Researcher: The target is a Brevundimonas phage protein of the HK97 gp10 family, or possibly one domain of it. Where is the binding site?

Modeller: It spans a target strand, Tyr74 to Ser78, and nearby helices bearing Phe110, Gln118, Lys122 and Arg130. All the structures and outcomes we discuss are computational predictions, not measurements.

Researcher: The target sequence is: MAKGGLEGVERLARKLARMTPAVRKAAGQEVFMQAEEMAAQMRSIAPRADEPNDGEKVRDHIHVEEGRLGDVSYVVISDAKDAKGRPKAARVELGHKASNGRHVEPSPSFYPVVRSSQKRVKRRITAAMRRAIKKEAGL

The starting minibinder, our first baseline, is: DDDDDDDDTFTFRIKLFGDGSAFALVDIDDDGILVLFIIYYDGDGSLRIVIFPAVADDDDNSDDVARSNVLKAVSSILFSRRRRR

Backbone model:
């Protein structure tokens, strides 16, 4: 019997199923608000003019989508493409070697926002869930 | 490499096979509420952060169980049945 991935999915699904509909709604609303705020912060520090414009700008292609597990998870996505249609966000973030052999320095916009906001994001989501849990318990 | 911050957050770095890397941040509070951040990219392409809130179950009462669950969740998210290009 295959185990690894299926066991992980089932365990995660159990954790999500322990949330009542009201708690799921409160969590999802707050996750969405926090994801949009993180995306805005990423746009504000994304590189704009440090390299010749080759295709799409990173700051213009940061957005939020619904996560794979439905109404409680959200994904912040940076998917700008270069002039050849290739996604470029990871190499802009982490640095890379250009086709002409030149090294391009990292221009991070994603990881700094995550690190600076993770405590606030966790606190806000947790508070929203706690309020919903207390309301369902009749307190 | 684990980061053990005083801030209610456990950080797990997950090395992906093939063309991606992921970072998972896990925080479990006293009420059994957890928030999972998964930061990854696929190929040389887009960067993604998945935010997962959940309620921990009885099996999540230790760091080792939480770490194992995080690794399994990351695998589930990254290697789903959908194909990506």

The first trial combines D8A, L47W and I49E. Binder Asp8 pairs with target Lys122. Leu47 touches target Glu93 and Phe110, and Ile49 touches Val76, Phe110 and Val114, while both make backbone hydrogen bonds to the target strand.

Modeller: The set is predicted to destabilize the complex, and the binder cannot be placed reliably. Burying glutamate among nonpolar groups may be costly, but no mutation is isolated.

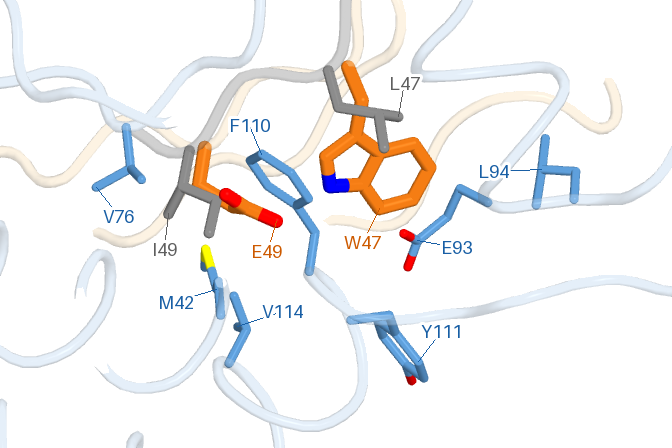
L47W and I49E near target Val76, Glu93 and Phe110, with old side chains gray, new ones orange and target residues blue. Dashes in these pictures mark polar contacts in a single prediction; the text counts only contacts that most of the models share.

Researcher: What about D31E, I33T and V50M? Binder Asp31 pairs with target Arg130, Ile33 rests against target Thr126, Met129, Arg130 and Ile133, and Val50 meets Val75.

Modeller: They give a predicted loss, with an uncertain pose. Threonine may cover that helix less well than isoleucine.

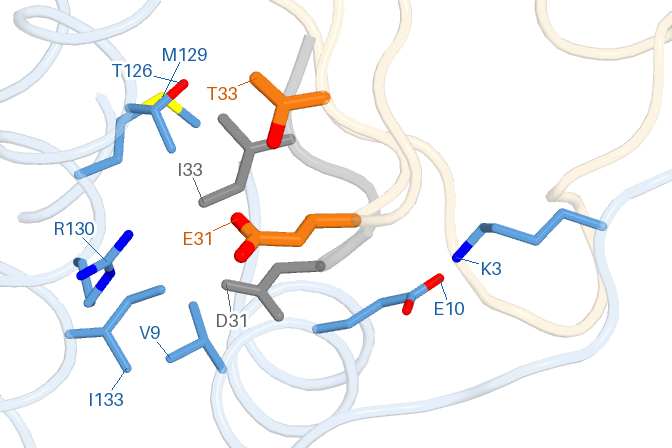
I33T and D31E beside target Thr126, Met129 and Arg130.

Researcher: And L47Q alone? The leucine contacts target Glu93 and Phe110, with its backbone bonded to Ser78.

Modeller: It is about level by the score. No trustworthy pose emerges, so this is weak evidence that glutamine fits.

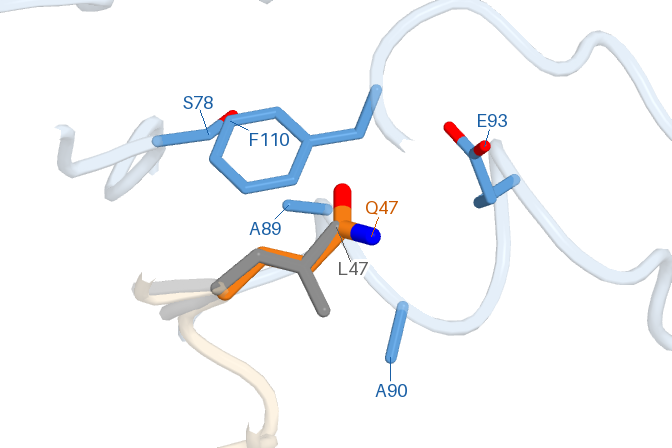
L47Q with target Ser78, Glu93 and Phe110.

Researcher: L25T changes a binder leucine lying against target Gln118.

Modeller: This is predicted to stabilize the complex and becomes the baseline. Thr25 hydrogen-bonds to target Gln118 and Lys122, and binder Phe23 now reaches target Tyr111. A small hydroxyl-bearing residue probably suits these polar neighbors.

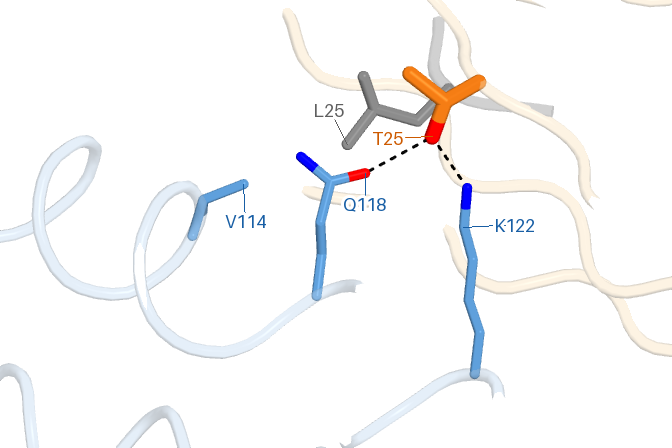
L25T with target Gln118 and Lys122.

Researcher: Next come D1Q, F23E and D27L. Binder Asp1 has no lasting contact, Phe23 touches target Tyr111, and Asp27 sits against target Lys122.

Modeller: The combination is superior by the score and is carried forward. Gln1 stays free, Glu23 forms a salt bridge with target Arg115, and Leu27 lies along target Gln118, Lys119 and Lys122. Binder Asp7 and Asp29 now pair with Lys122, although Thr25 loses its bond to Gln118. Charge pairing and leucine's cover of long side chains may both help.

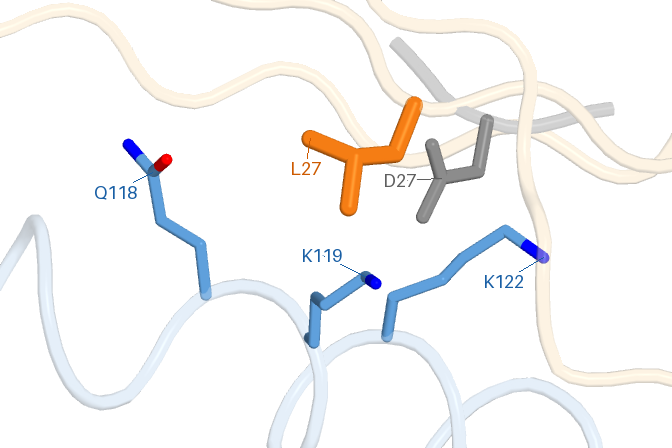
D27L with target Gln118, Lys119 and Lys122.

Researcher: How does L47N fare? Binder Leu47 now nestles among target Ala89, Ala90, Glu93 and Phe110.

Modeller: It brings a large predicted loss. Asn47 keeps the backbone bond and Phe110 contact and hydrogen-bonds to target Tyr111, but leaves the alanines and Glu93. Binder Asp29 also loses Lys122. The new bond seemingly cannot replace leucine's fit.

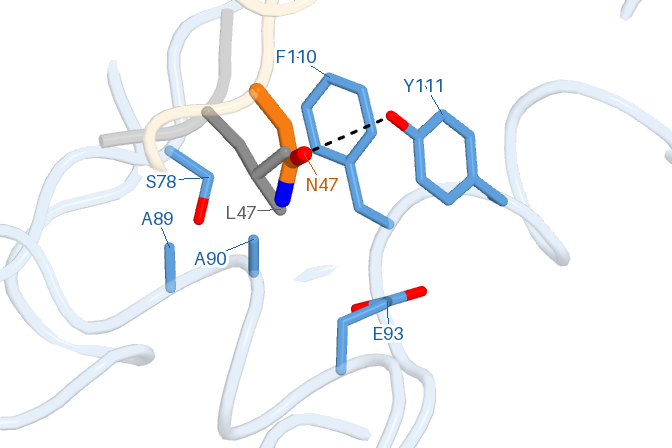
L47N with target Ala89, Ala90, Phe110 and Tyr111.

Researcher: Take L47V with I51T. Leu47 fills that same pocket, while binder Ile51 touches target Val31, Ala35 and Met38 and bonds to the Tyr74 backbone.

Modeller: The pair is far inferior by the score, and its placement is unresolved. Both mutations remove nonpolar bulk, which may leave gaps.

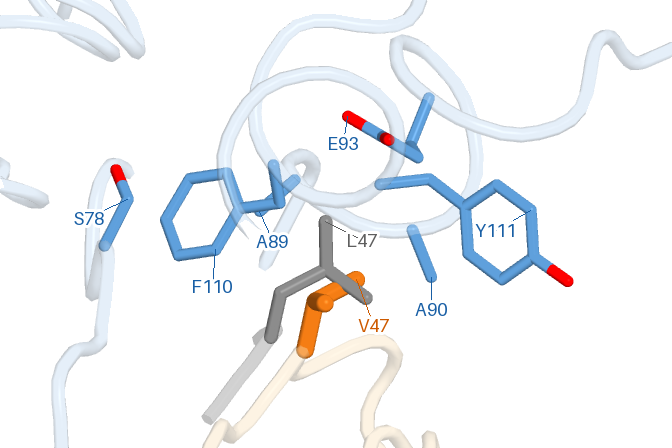
L47V with target Ala89, Glu93 and Phe110.

Researcher: What of F37Y, A54K and V55E? Binder Phe37 contacts target Gln118 and Val121, Ala54 grazes target Met19, and Val55 rests on it.

Modeller: They are predicted to destabilize the complex greatly, leaving no dependable pose. Each adds polarity near a nonpolar target residue, a possible cause.

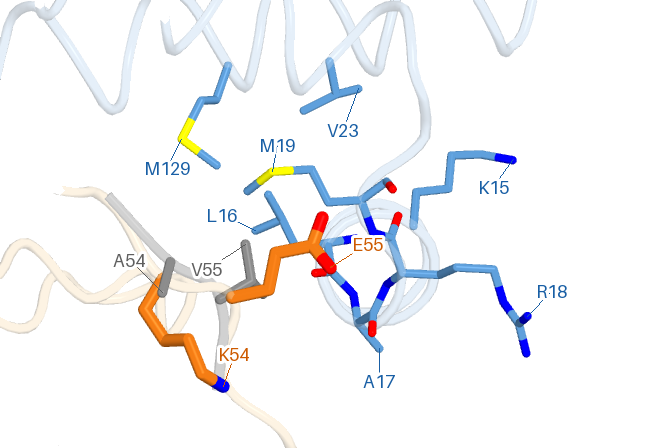
V55E and A54K around target Lys15, Arg18 and Met19.

Researcher: Then I39R and L47G. Binder Ile39 meets target Tyr111 and Val114, and Leu47 occupies its pocket by Phe110.

Modeller: That is a predicted loss. Arg39 retains only Tyr111, Gly47 keeps only its backbone bond, and binder Glu23 parts from target Arg115. An emptied pocket and a positive charge near Arg115 could both contribute.

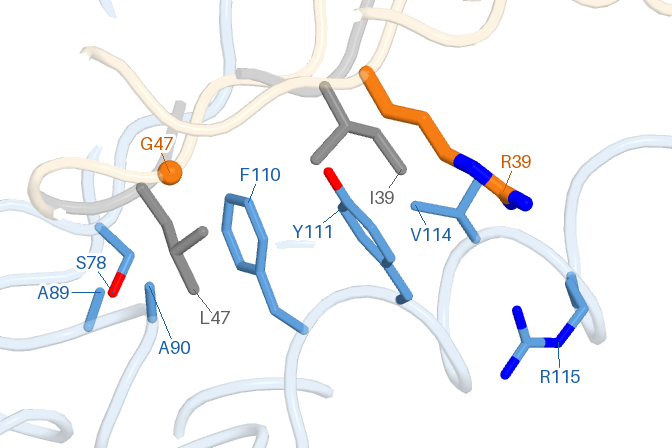
L47G and I39R with target Phe110, Tyr111 and Arg115.

Researcher: Consider V35W and F37T. Binder Val35 touches target Lys122 and Ile125, beside Phe37 on Gln118 and Val121.

Modeller: By the score, this is much inferior, and no binding position is clear. Tryptophan may crowd the helix while threonine leaves it uncovered.

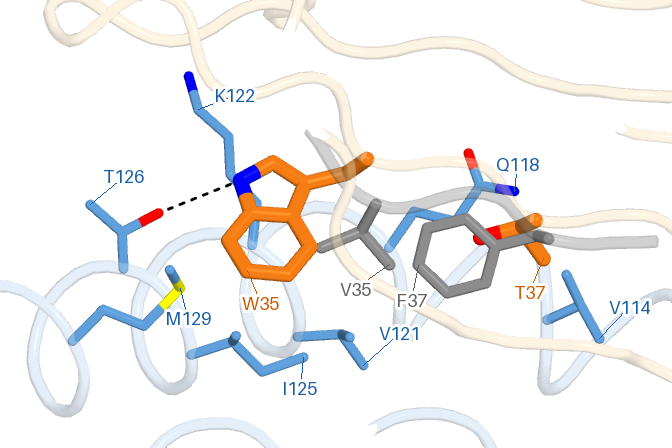
V35W and F37T along target Gln118, Val121 and Ile125.

Researcher: How about I39Y, L47Q and I51W? The original residues contact target Tyr111 and Val114, the Phe110 pocket, and the Val31 patch, respectively.

Modeller: A large predicted loss follows, without a credible pose. The rings may be too bulky, though glutamine could also matter on this baseline.

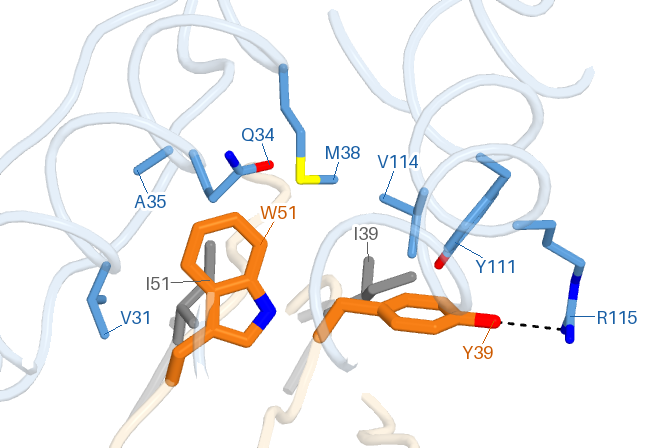
I51W and I39Y with target Val31, Met38, Tyr111 and Val114.

Researcher: Now D29F with F37Y. Binder Asp29 bridges target Lys122 and Arg130, and Phe37 covers Gln118 and Val121.

Modeller: These are predicted to destabilize the complex severely, and the pose is doubtful. Phenylalanine cannot form those salt bridges. Tyr37 appears in another large loss too, but never alone.

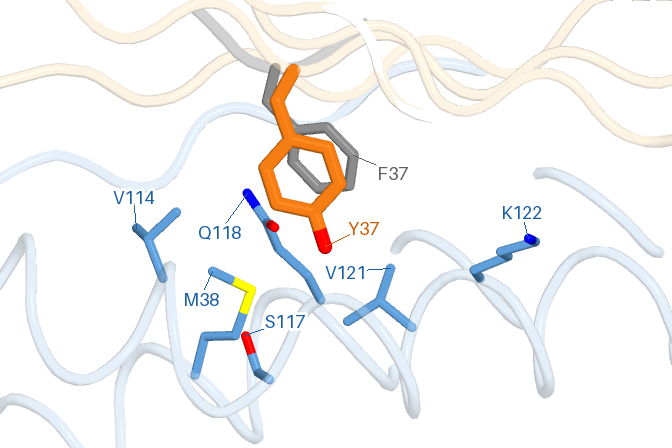
F37Y with target Gln118 and Val121.

Researcher: D29T and R48K alter that same aspartate and a binder arginine lying over target Val75 and Ile77.

Modeller: The result is inferior by the score. The binder shifts, Lys48 keeps arginine's partners, and Thr29 touches only target Thr126. Binder Asp7 also leaves Lys122, so weaker charge pairing is a likely cause.

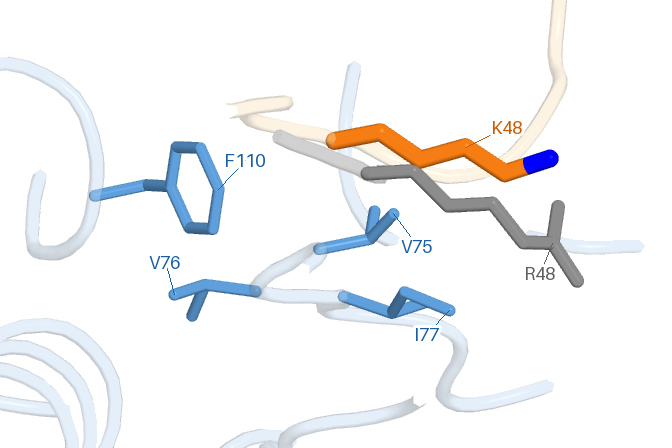
R48K with target Val75 and Ile77.

Researcher: What happens with I49A and F52Q? Binder Ile49 touches target Val76, Phe110 and Val114, and Phe52 touches target Leu69 and Ser73.

Modeller: They yield a predicted gain and form the new baseline. Ala49 keeps its backbone bond to Val76 but otherwise touches only Phe110, while Gln52 retains phenylalanine's partners. Less bulk might let the strands settle together, but the contacts don't explain the gain.

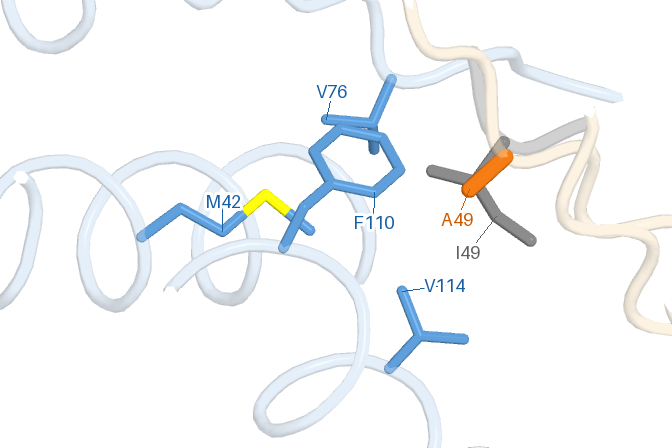
I49A with target Val76, Phe110 and Val114.

Researcher: Y41P replaces a binder tyrosine resting against target Ala90 and Leu94.

Modeller: It is predicted to destabilize the complex. Pro41 only brushes target Ala90 and Tyr111, and new polar contacts elsewhere do not compensate. The ring's reach probably matters, and proline may also disturb the binder strand.

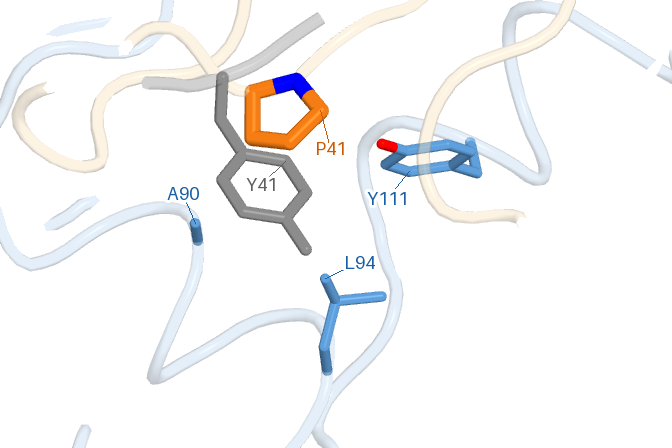
Y41P with target Ala90, Leu94 and Tyr111.

Researcher: And I39P with S76K? Binder Ile39 now contacts target Phe110, Tyr111 and Val114, and binder Ser76 meets target Leu69.

Modeller: The score is essentially unchanged, so the baseline stays. Pro39 keeps Tyr111 and Val114, and Lys76 keeps Leu69. Binder Glu23 loses its salt bridge while Leu47 gains target Tyr111, so the effects may offset each other.

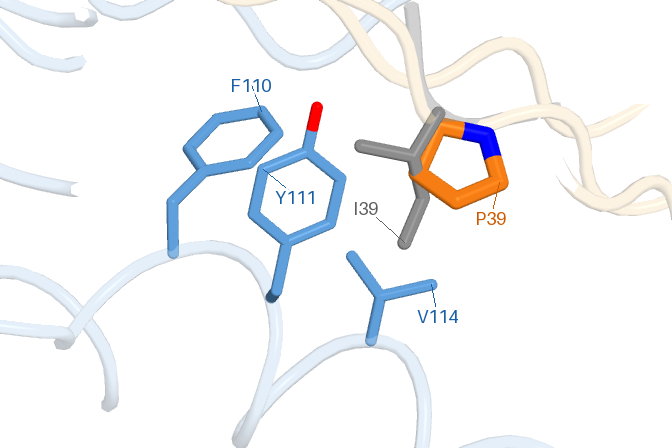
I39P with target Phe110, Tyr111 and Val114.

Researcher: Suppose S76K comes with D8G. Binder Ser76 touches target Leu69, and Asp8 by now has no stable partner.

Modeller: Here there is a predicted loss. Lys76 still meets Leu69 and Gly8 stays free, but binder Asp7 loses target Lys122. Glycine may loosen that segment, though it is not isolated.

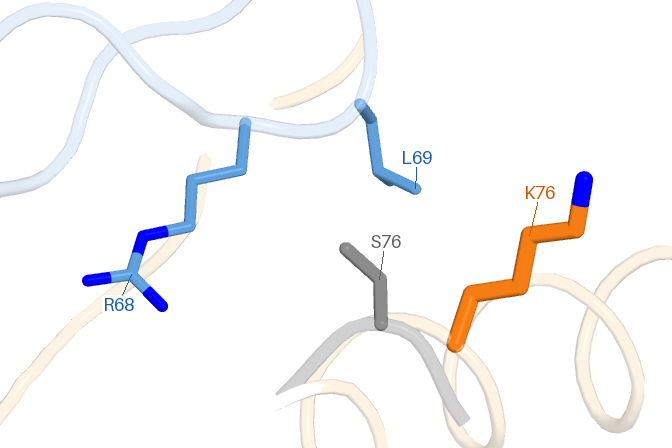
S76K with target Arg68 and Leu69.

Researcher: What about D30E, P53V and A73T? Binder Asp30 has no regular contact, Pro53 touches target Ala27, Val31 and Val72, and Ala73 skims target Leu69.

Modeller: There is no appreciable predicted change, and they are not kept. Val53 adds a backbone bond to target Val72, which proline's nitrogen cannot donate, and trades Ala27 and Val31 for Ile125 and Met129. Glu30 and Thr73 hold no steady contacts. The exchange seems to balance out.

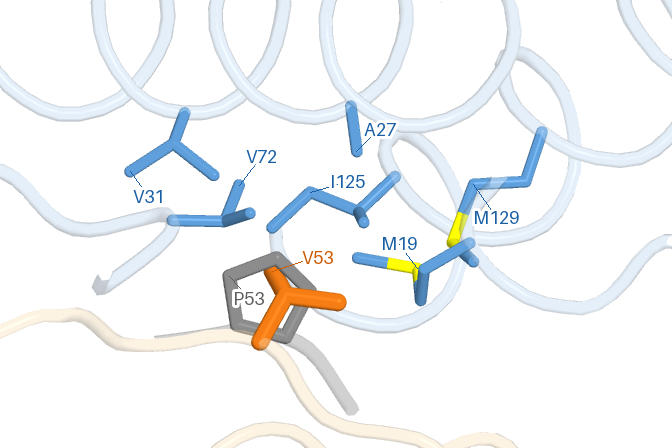
P53V with target Val31, Val72, Ile125 and Met129.

Researcher: Which design is best overall?

Modeller: The one carrying D1Q, F23E, L25T, D27L, I49A and F52Q. It is far superior to the start by the score, with a confidently predicted interface.

Its sequence is: QDDDDDDDTFTFRIKLFGDGSAEATVLIDDDGILVLFIIYYDGDGSLRAVIQPAVADDDDNSDDVARSNVLKAVSSILFSRRRRR

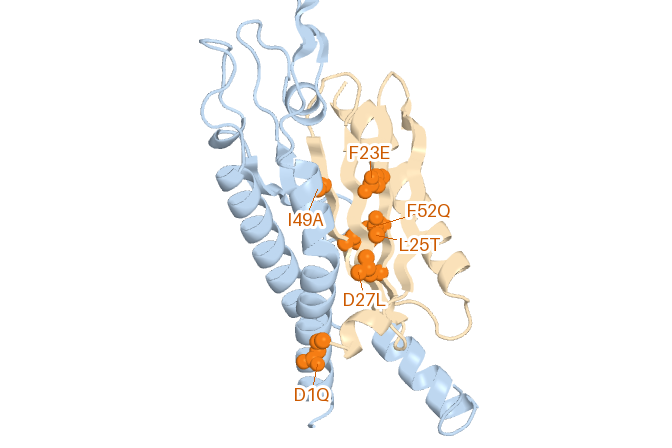
The final complex, with the target pale blue, the binder pale orange and side chains that differ from the start as orange spheres.

Researcher: So what does this target want from a binder?

Modeller: The predictions favor a strand whose backbone, at binder positions 47, 49 and 51, pairs with target Ser78, Val76 and Tyr74. They favor leucine at 47 and tyrosine at 41 near target Ala90, with nonpolar binder Ile33, Val35, Phe37 and Ile51 covering the helices. Position 49 can be small, at least alongside Gln52, and positions 39 and 53 show some latitude.

Along the target's polar helix face, they favor threonine at 25, leucine at 27, and acidic binder residues at 7, 23, 29 and 31 facing Arg115, Lys122 and Arg130. They disfavor asparagine at 47 and proline at 41. Less certainly, because those mutations come in groups, they argue against removing the charge at 29, adding bulky rings at 35 or 51, and placing charges against nonpolar patches.